# Mutations in an antibody Fv against an integrase arm-type DNA-binding domain

The starting design is an antibody Fv that sits across the strands of an integrase arm-type DNA-binding domain from Avibacterium. All structures and binding effects described here are computed predictions, not measurements.

Target: MARKTQQLTDTQIKKAKAGEKVISLSDGGGLYLQIELSGTKTWLFKYAKPYTKKRTNKTIGNYPTITLAQARTNHSLITQIKVQLERA

Starting Fv: VH: QVQLVQSGGGLVQPGGSLRVSCAASGFTSTINYMDWVRQAPGKGFEWVGRSDDNLPDETTEYAASVRGRFTISRHTSEDLLYLELNTVKTEDTAVYFCARGDDKPSSDSDHSEVFEIWGQGTMVTVSS VL: DIQMTQSPSSVSASVGDRVIITCRASQGIDNDLAWYQQKPGRAPRLLIYDASTLQSGVPSRFSGRGSGTEFTLTINSLQPEDFATYYCQQDYKLPLTFGGGTKVEIK

Modelled complex:
Amino acid sequence: MARKTQQLTDTQIKKAKAGEKVISLSDGGGLYLQIELSGTKTWLFKYAKPYTKKRTNKTIGNYPTITLAQARTNHSLITQIKVQLERA
Amino acid sequence: QVQLVQSGGGLVQPGGSLRVSCAASGFTSTINYMDWVRQAPGKGFEWVGRSDDNLPDETTEYAASVRGRFTISRHTSEDLLYLELNTVKTEDTAVYFCARGDDKPSSDSDHSEVFEIWGQGTMVTVSS
Amino acid sequence: DIQMTQSPSSVSASVGDRVIITCRASQGIDNDLAWYQQKPGRAPRLLIYDASTLQSGVPSRFSGRGSGTEFTLTINSLQPEDFATYYCQQDYKLPLTFGGGTKVEIK
């Protein structure tokens, strides 16, 4: 499936602020950054449930602890981060 | 100001084709999905289909009544969504709305699939 | 497909009245229900989502209740601007489906 949404840049992420409402910035492929009123930036993975087709999401982690590059490699990288932190 | 502005539509004969358009403006969240919903004169609503480019697999779903005859497509450079009505029938006569929800934050799970923002509607009349 | 049945199909009421509109789903839909208001020649306006959550900018005289298969929209103290047609919509699964509407008319 061709992606229609332009991917995010680090500059866009750093500049992004919620106003009066939470906003969502898509990176395509189900990945998006949610910016809360508090300023917290959270990576989420959006997908459609297999039967109902209702859209749902899973939390990946917070920016900048999880970088844009890391969020794009979400599952494998999150596992690597957990392994590294457990050794420390 | 957030809005959806529609264009196209009009009169078409059964078996014919036409296109309706929906342009999005003023959104602060990335525009990544939109639905088409229609309302026959004096009737209630029927969901027609959806396009959501921010899903990992596939993005386009259709109501059974239009599947194979209608096509939803997107022009990425202009935040434009199209509904192409082909092989139209008299029962396709309706006002066609584009609509979307604001991706409301959920603490952990399901998105509400409701329509906060609507276009003004475009009349399509299928008449012999 | 999930069938949504609204009742009544119309109601005549006076300013200040309490109006209750019912929506029934043909199967359980948890709290995945929205209510819309539509005036002639206009696009609908979202009033309530997730069965009971009031949309921003909607007056508090509107409220929603229910879960599973039975849902109600209540308008407390009807105002002149509330004369319209009201629709429920389930968002539990595709295809999204709507109730047949309830027209609220001036008595």

Numbering is sequential along each chain. Binder residues are marked HC (heavy chain) or LC (light chain), and unmarked residues belong to the target.

CDR-H3 runs along target residues K54 to N57, while CDR-H1 rests near S24 and CDR-H2 covers F45 to Y47. HC D52, HC D110 and HC E113 form salt bridges with K46, K49 and R55 between them, and LC D32 and LC D91 pair with K54. Each design is compared with the reference, the best design so far.

## HC D53G and LC D91Q

Predicted affinity falls sharply with HC D53G and LC D91Q, and no reliable pose emerges. HC D53 only grazed T5, whereas LC D91 formed a salt bridge with K54 that neutral glutamine cannot replace. That loss is a plausible cause, though the mutations are not tested separately.

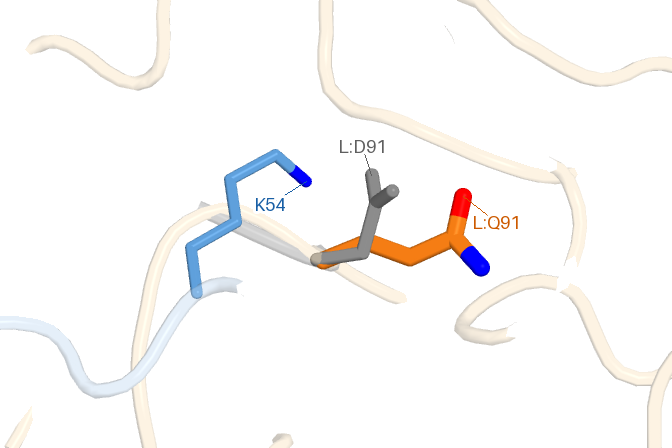
LC D91Q near target K54, overlaid on the earlier pose, with the old side chain gray, the new one orange and target residues blue. Here and below, any dashes link polar atoms that lie close in one sampled model; some don't hold up in repeat predictions, and the text doesn't count them.

## HC N54D

HC N54D scores level with the reference. In this CDR-H2 position, aspartate keeps the hydrogen bond to S26 and adds others to T5, Y32 and the G30 backbone. HC D52 loses its salt bridge with K46, which may offset those gains.

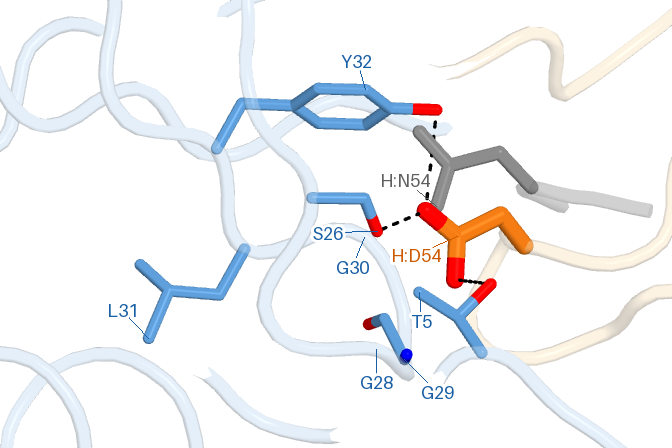
HC N54D with target T5, S26, G30 and Y32.

## HC T30Q and HC D52S

Together, HC T30Q and HC D52S are expected to hurt. HC T30 hydrogen-bonded to the backbone of S24 and S26, and HC D52 paired with K46 and R55. Serine gives up that charge, but the variant's pose is too uncertain to show which change matters.

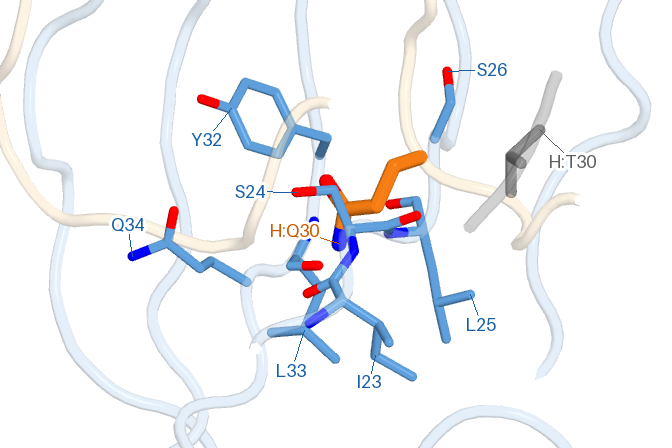
HC T30Q overlaid on the earlier pose, near target S24, L25 and S26.

## HC S29T and HC L55F

The design with HC S29T and HC L55F scores below the reference. Threonine loses serine's hydrogen bond to S24, and neighboring HC T30 loses its hold on the same strand. Leucine lay against K46, Y47 and R55, while phenylalanine reaches only Y47, suggesting that the rigid ring fits less well.

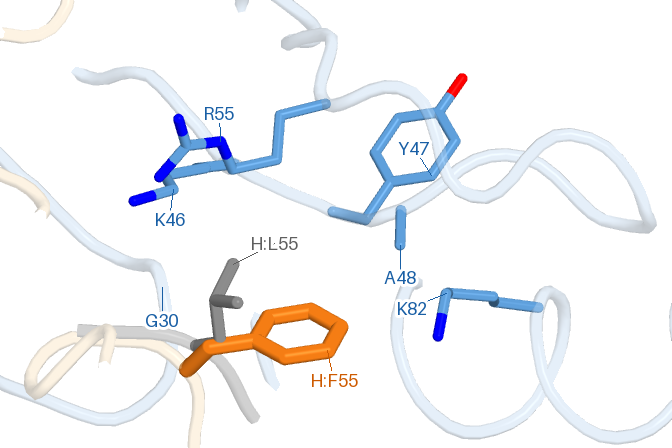
HC L55F with target K46, Y47 and R55.

## HC Y33L and HC P56I

Combining HC Y33L with HC P56I is computed to be unfavorable. Leucine still meets R55, as tyrosine did. Isoleucine, however, leaves proline's seat against G29, F45 and Y47 and only brushes T79. Proline may both fill this patch and hold CDR-H2 in shape.

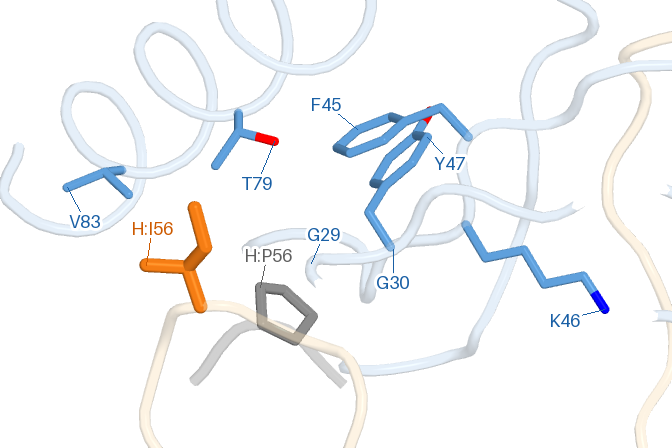
HC P56I with target G29, F45, Y47 and T79.

## HC H111E and LC K93S

Predicted affinity rises with HC H111E and LC K93S, and this design becomes the reference. Glutamate keeps histidine's backbone hydrogen bonds to K54 and R55 and adds salt bridges with K46 and R55, although HC D52 and HC E113 each lose one. Serine touches T52 as lysine did, while removing a positive charge near a basic surface. Either mutation could improve the charge match.

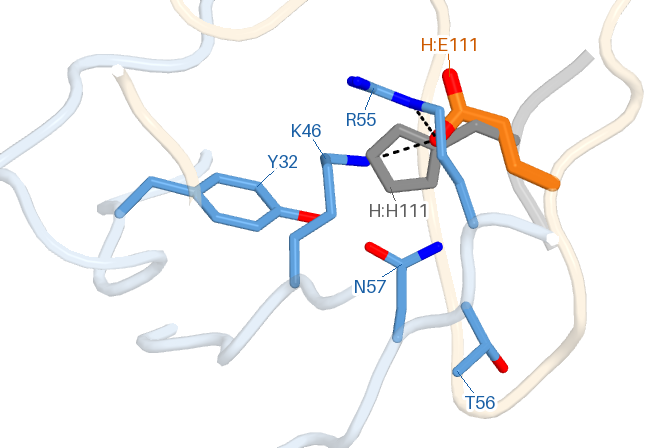
HC H111E with target K46, R55, T56 and N57.

## HC D108T and LC D91R

HC D108T with LC D91R scores far below the new reference. In CDR-H3, aspartate lay against K58 and hydrogen-bonded to T59, whereas threonine hardly reaches N57. In CDR-L3, arginine replaces the salt bridge to K54 with a nearby like charge. Both mutations remove an acid beside a lysine, and both may contribute.

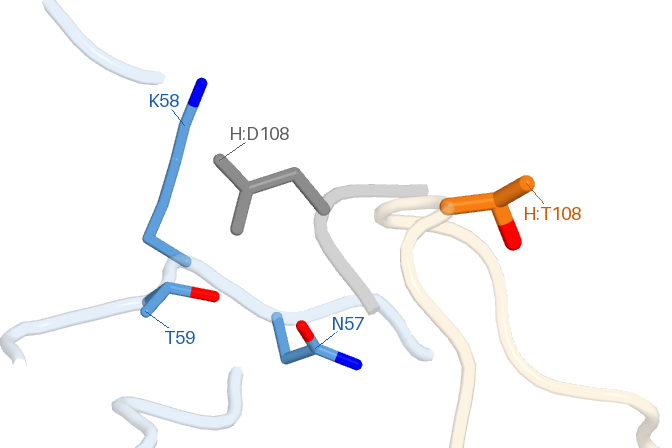
HC D108T with target N57, K58 and T59.

## HC S29T and HC Y33E

Pairing HC S29T with HC Y33E leaves predicted affinity about unchanged. Glutamate turns tyrosine's contact with R55 into a salt bridge. Threonine shifts from S24 to I23, and HC T30 loses its backbone bond to S24. Better charge pairing and a looser CDR-H1 may cancel.

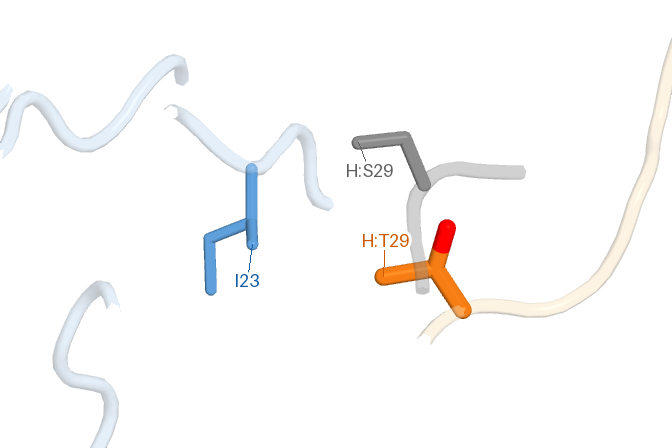
HC S29T beside target I23, with the old binder overlaid on the new pose.

## HC S106P and HC S112R

The mutations HC S106P and HC S112R are expected to hurt. HC S106 hydrogen-bonded to Y32 and, through its backbone, to Q34. Proline, with neither a hydroxyl nor a backbone NH, merely rests on Y32. HC R112 has little contact with K54, like the serine before it, but its positive charge may be unwelcome.

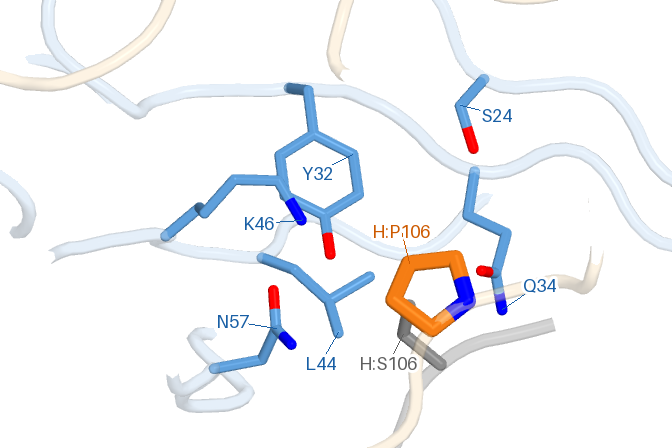
HC S106P with target Y32, Q34 and N57.

## HC N54K and HC D108L

HC N54K plus HC D108L is computed to be strongly unfavorable, and the pose cannot be placed with confidence. In the reference, HC N54 bonds to T5 and the G30 backbone, and HC D108 to T59. Lysine adds positive charge near the target's basic N-terminus, and leucine lacks aspartate's hydrogen-bonding side chain, so either could be responsible.

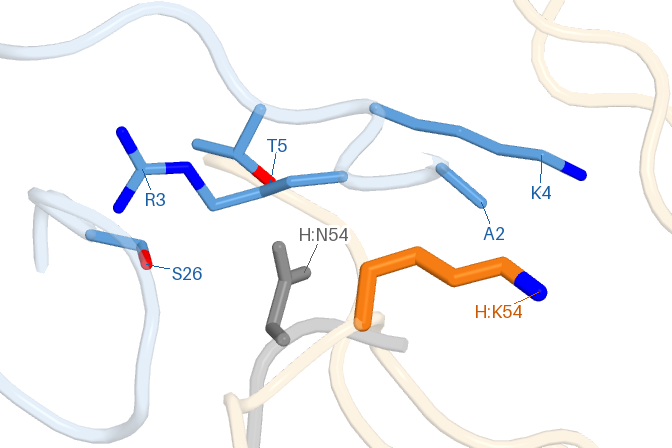
HC N54K overlaid on the earlier pose, near target R3, K4, T5 and S26.

## HC D103L and HC K104Y

With HC D103L and HC K104Y, the design scores about the same as the reference. Both original CDR-H3 residues only skimmed the target, around K21, V22 and Q34. Leucine makes no lasting contact and tyrosine settles against S24, consistent with a tolerant edge of the interface.

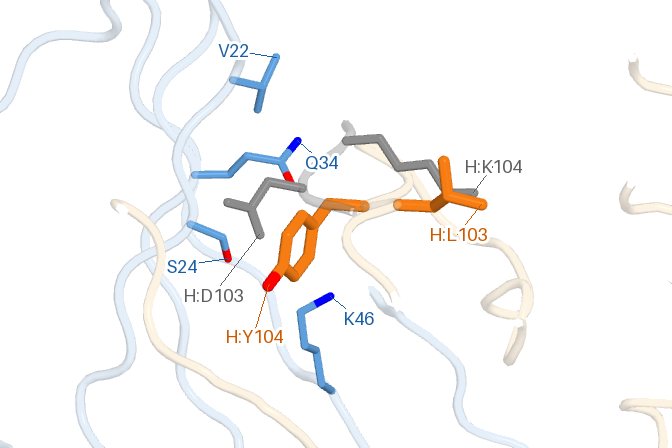
HC K104Y and HC D103L with target V22, S24 and Q34.

## LC S93M

LC S93M is computed to be neutral. Methionine touches T52 just as serine and lysine did, so side-chain size appears to matter little here.

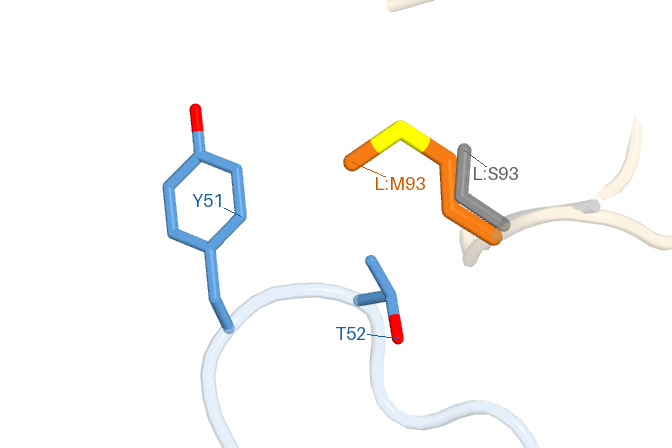
LC S93M with target Y51 and T52.

## HC S109V and LC L94N

Predicted affinity falls when HC S109V joins LC L94N. Valine keeps the backbone hydrogen bond to T56 but loses those to N57, perhaps because its branched side chain shifts the loop. Asparagine preserves leucine's contacts with T52 and K53, so the visible loss lies in CDR-H3, though neither mutation is isolated.

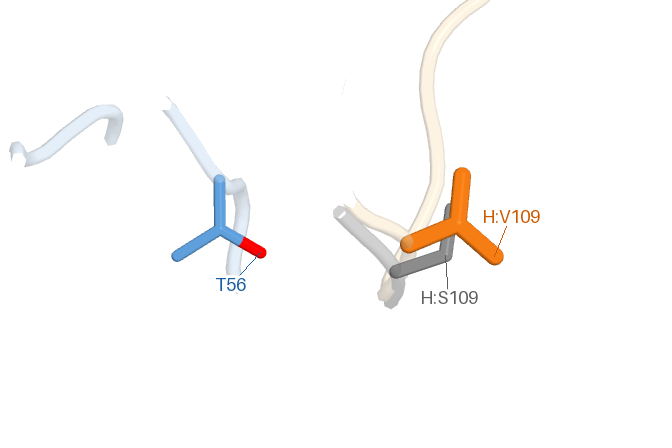
HC S109V beside target T56.

## HC D53W and HC D110Y

HC D53W together with HC D110Y scores below the reference. Tryptophan replaces a residue with no stable contact and only grazes T5. HC Y110 lies against K49, K54 and T56 but gives up aspartate's salt bridge to K49 and hydrogen bond to T56. Aromatic packing seems a poor substitute for those polar bonds.

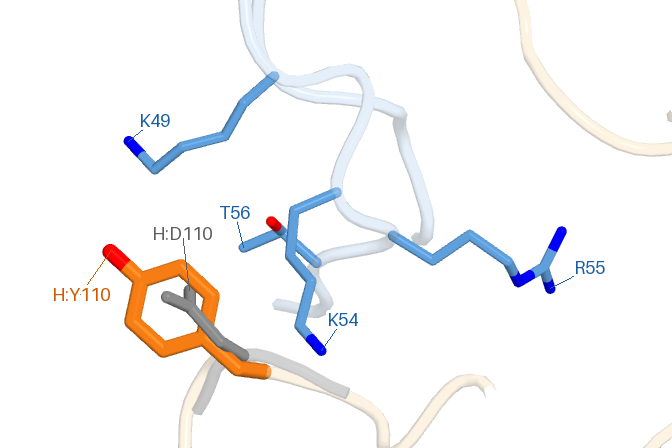
HC D110Y with target K49, K54 and T56.

## HC Y33R and HC L55P

The combination of HC Y33R and HC L55P is expected to hurt badly. Arginine puts a positive charge beside R55, where tyrosine had packed. Proline abandons leucine's contacts with K46 and R55 and scarcely meets G29. Repulsion and lost packing are both plausible causes.

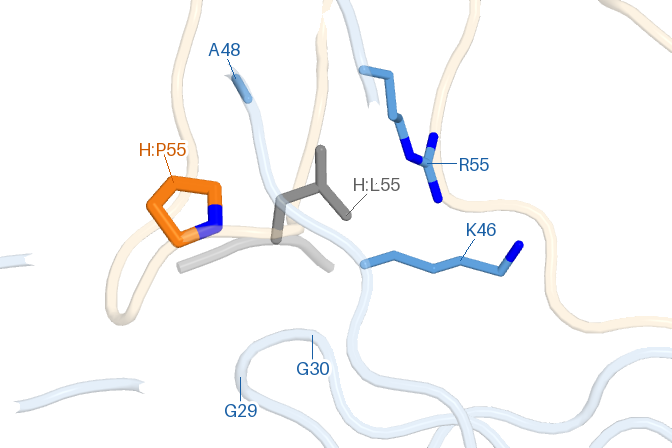
HC L55P with target G29, K46 and R55.

## HC N54G

HC N54G is computed to be favorable and becomes the reference, retaining HC H111E and LC K93S. Glycine gives up the hydrogen bond to T5, and the backbone bond moves from G30 to G29. In CDR-H1, HC T28 engages V22, I23 and S24 as HC S29 lets go, while HC D52 loses its salt bridge to R55. These exchanges do not clearly explain the gain, but glycine's flexibility may let the loops settle better.

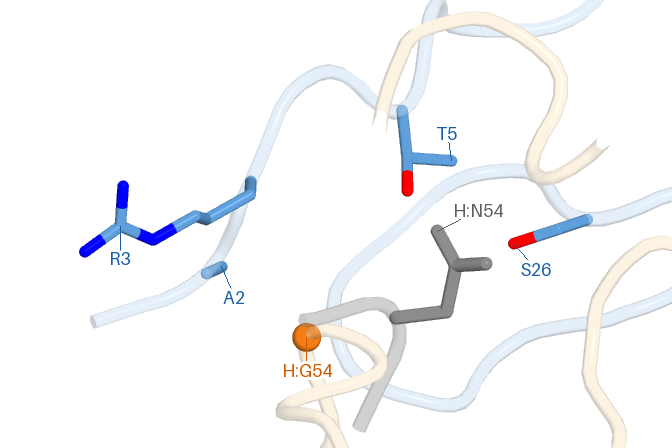
HC N54G with target R3, T5 and S26.

## HC E111Y

Predicted affinity falls steeply with HC E111Y. Tyrosine keeps the hydrogen bonds to K54, R55 and N57 and packs broadly, but the salt bridge to K46 disappears, as do the HC T28 contacts. This single mutation suggests that the position needs charge more than bulk, in keeping with the earlier gain when histidine was replaced.

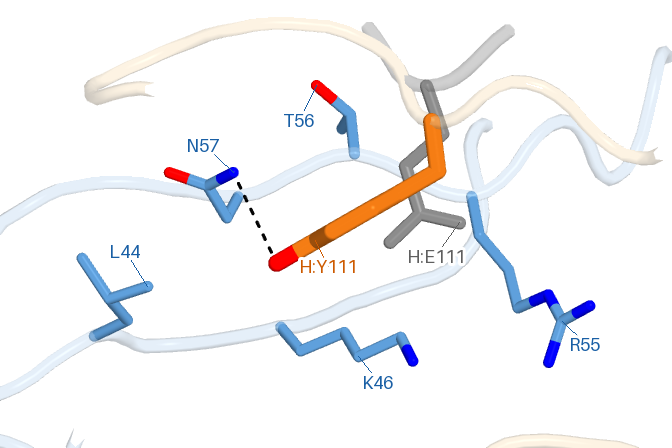
HC E111Y with target K46, R55, T56 and N57.

## What the predictions favor

The best design carries HC N54G, HC H111E and LC K93S. It scores far above the starting design, and its interface is predicted with moderate confidence.

Final Fv: VH: QVQLVQSGGGLVQPGGSLRVSCAASGFTSTINYMDWVRQAPGKGFEWVGRSDDGLPDETTEYAASVRGRFTISRHTSEDLLYLELNTVKTEDTAVYFCARGDDKPSSDSDESEVFEIWGQGTMVTVSS VL: DIQMTQSPSSVSASVGDRVIITCRASQGIDNDLAWYQQKPGRAPRLLIYDASTLQSGVPSRFSGRGSGTEFTLTINSLQPEDFATYYCQQDYSLPLTFGGGTKVEIK

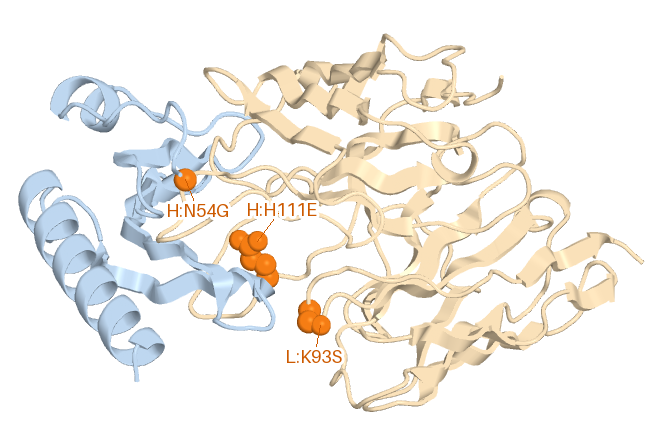
The final complex, with the target pale blue, the binder pale orange and side chains that differ from the start as orange spheres.

The predictions favor acidic side chains facing this basic surface. The clearest case is HC E111 against K46. Evidence from paired mutations also supports LC D91 against K54, HC D110 against K49 and HC D108 beside K58 and T59.

Small residues at HC S106 and HC S109 appear to suit hydrogen bonding to Y32, Q34, T56 and N57. In CDR-H2, the modelled fit is best with glycine at HC position 54, followed by HC L55 and HC P56 packing around Y47. LC position 93 accepts serine or methionine, and HC positions 103 and 104 appear tolerant.

The predictions argue against placing positive charge beside K54 or R55, exchanging salt-bridging acids for aromatic or neutral residues, and introducing proline at HC position 55 or 106.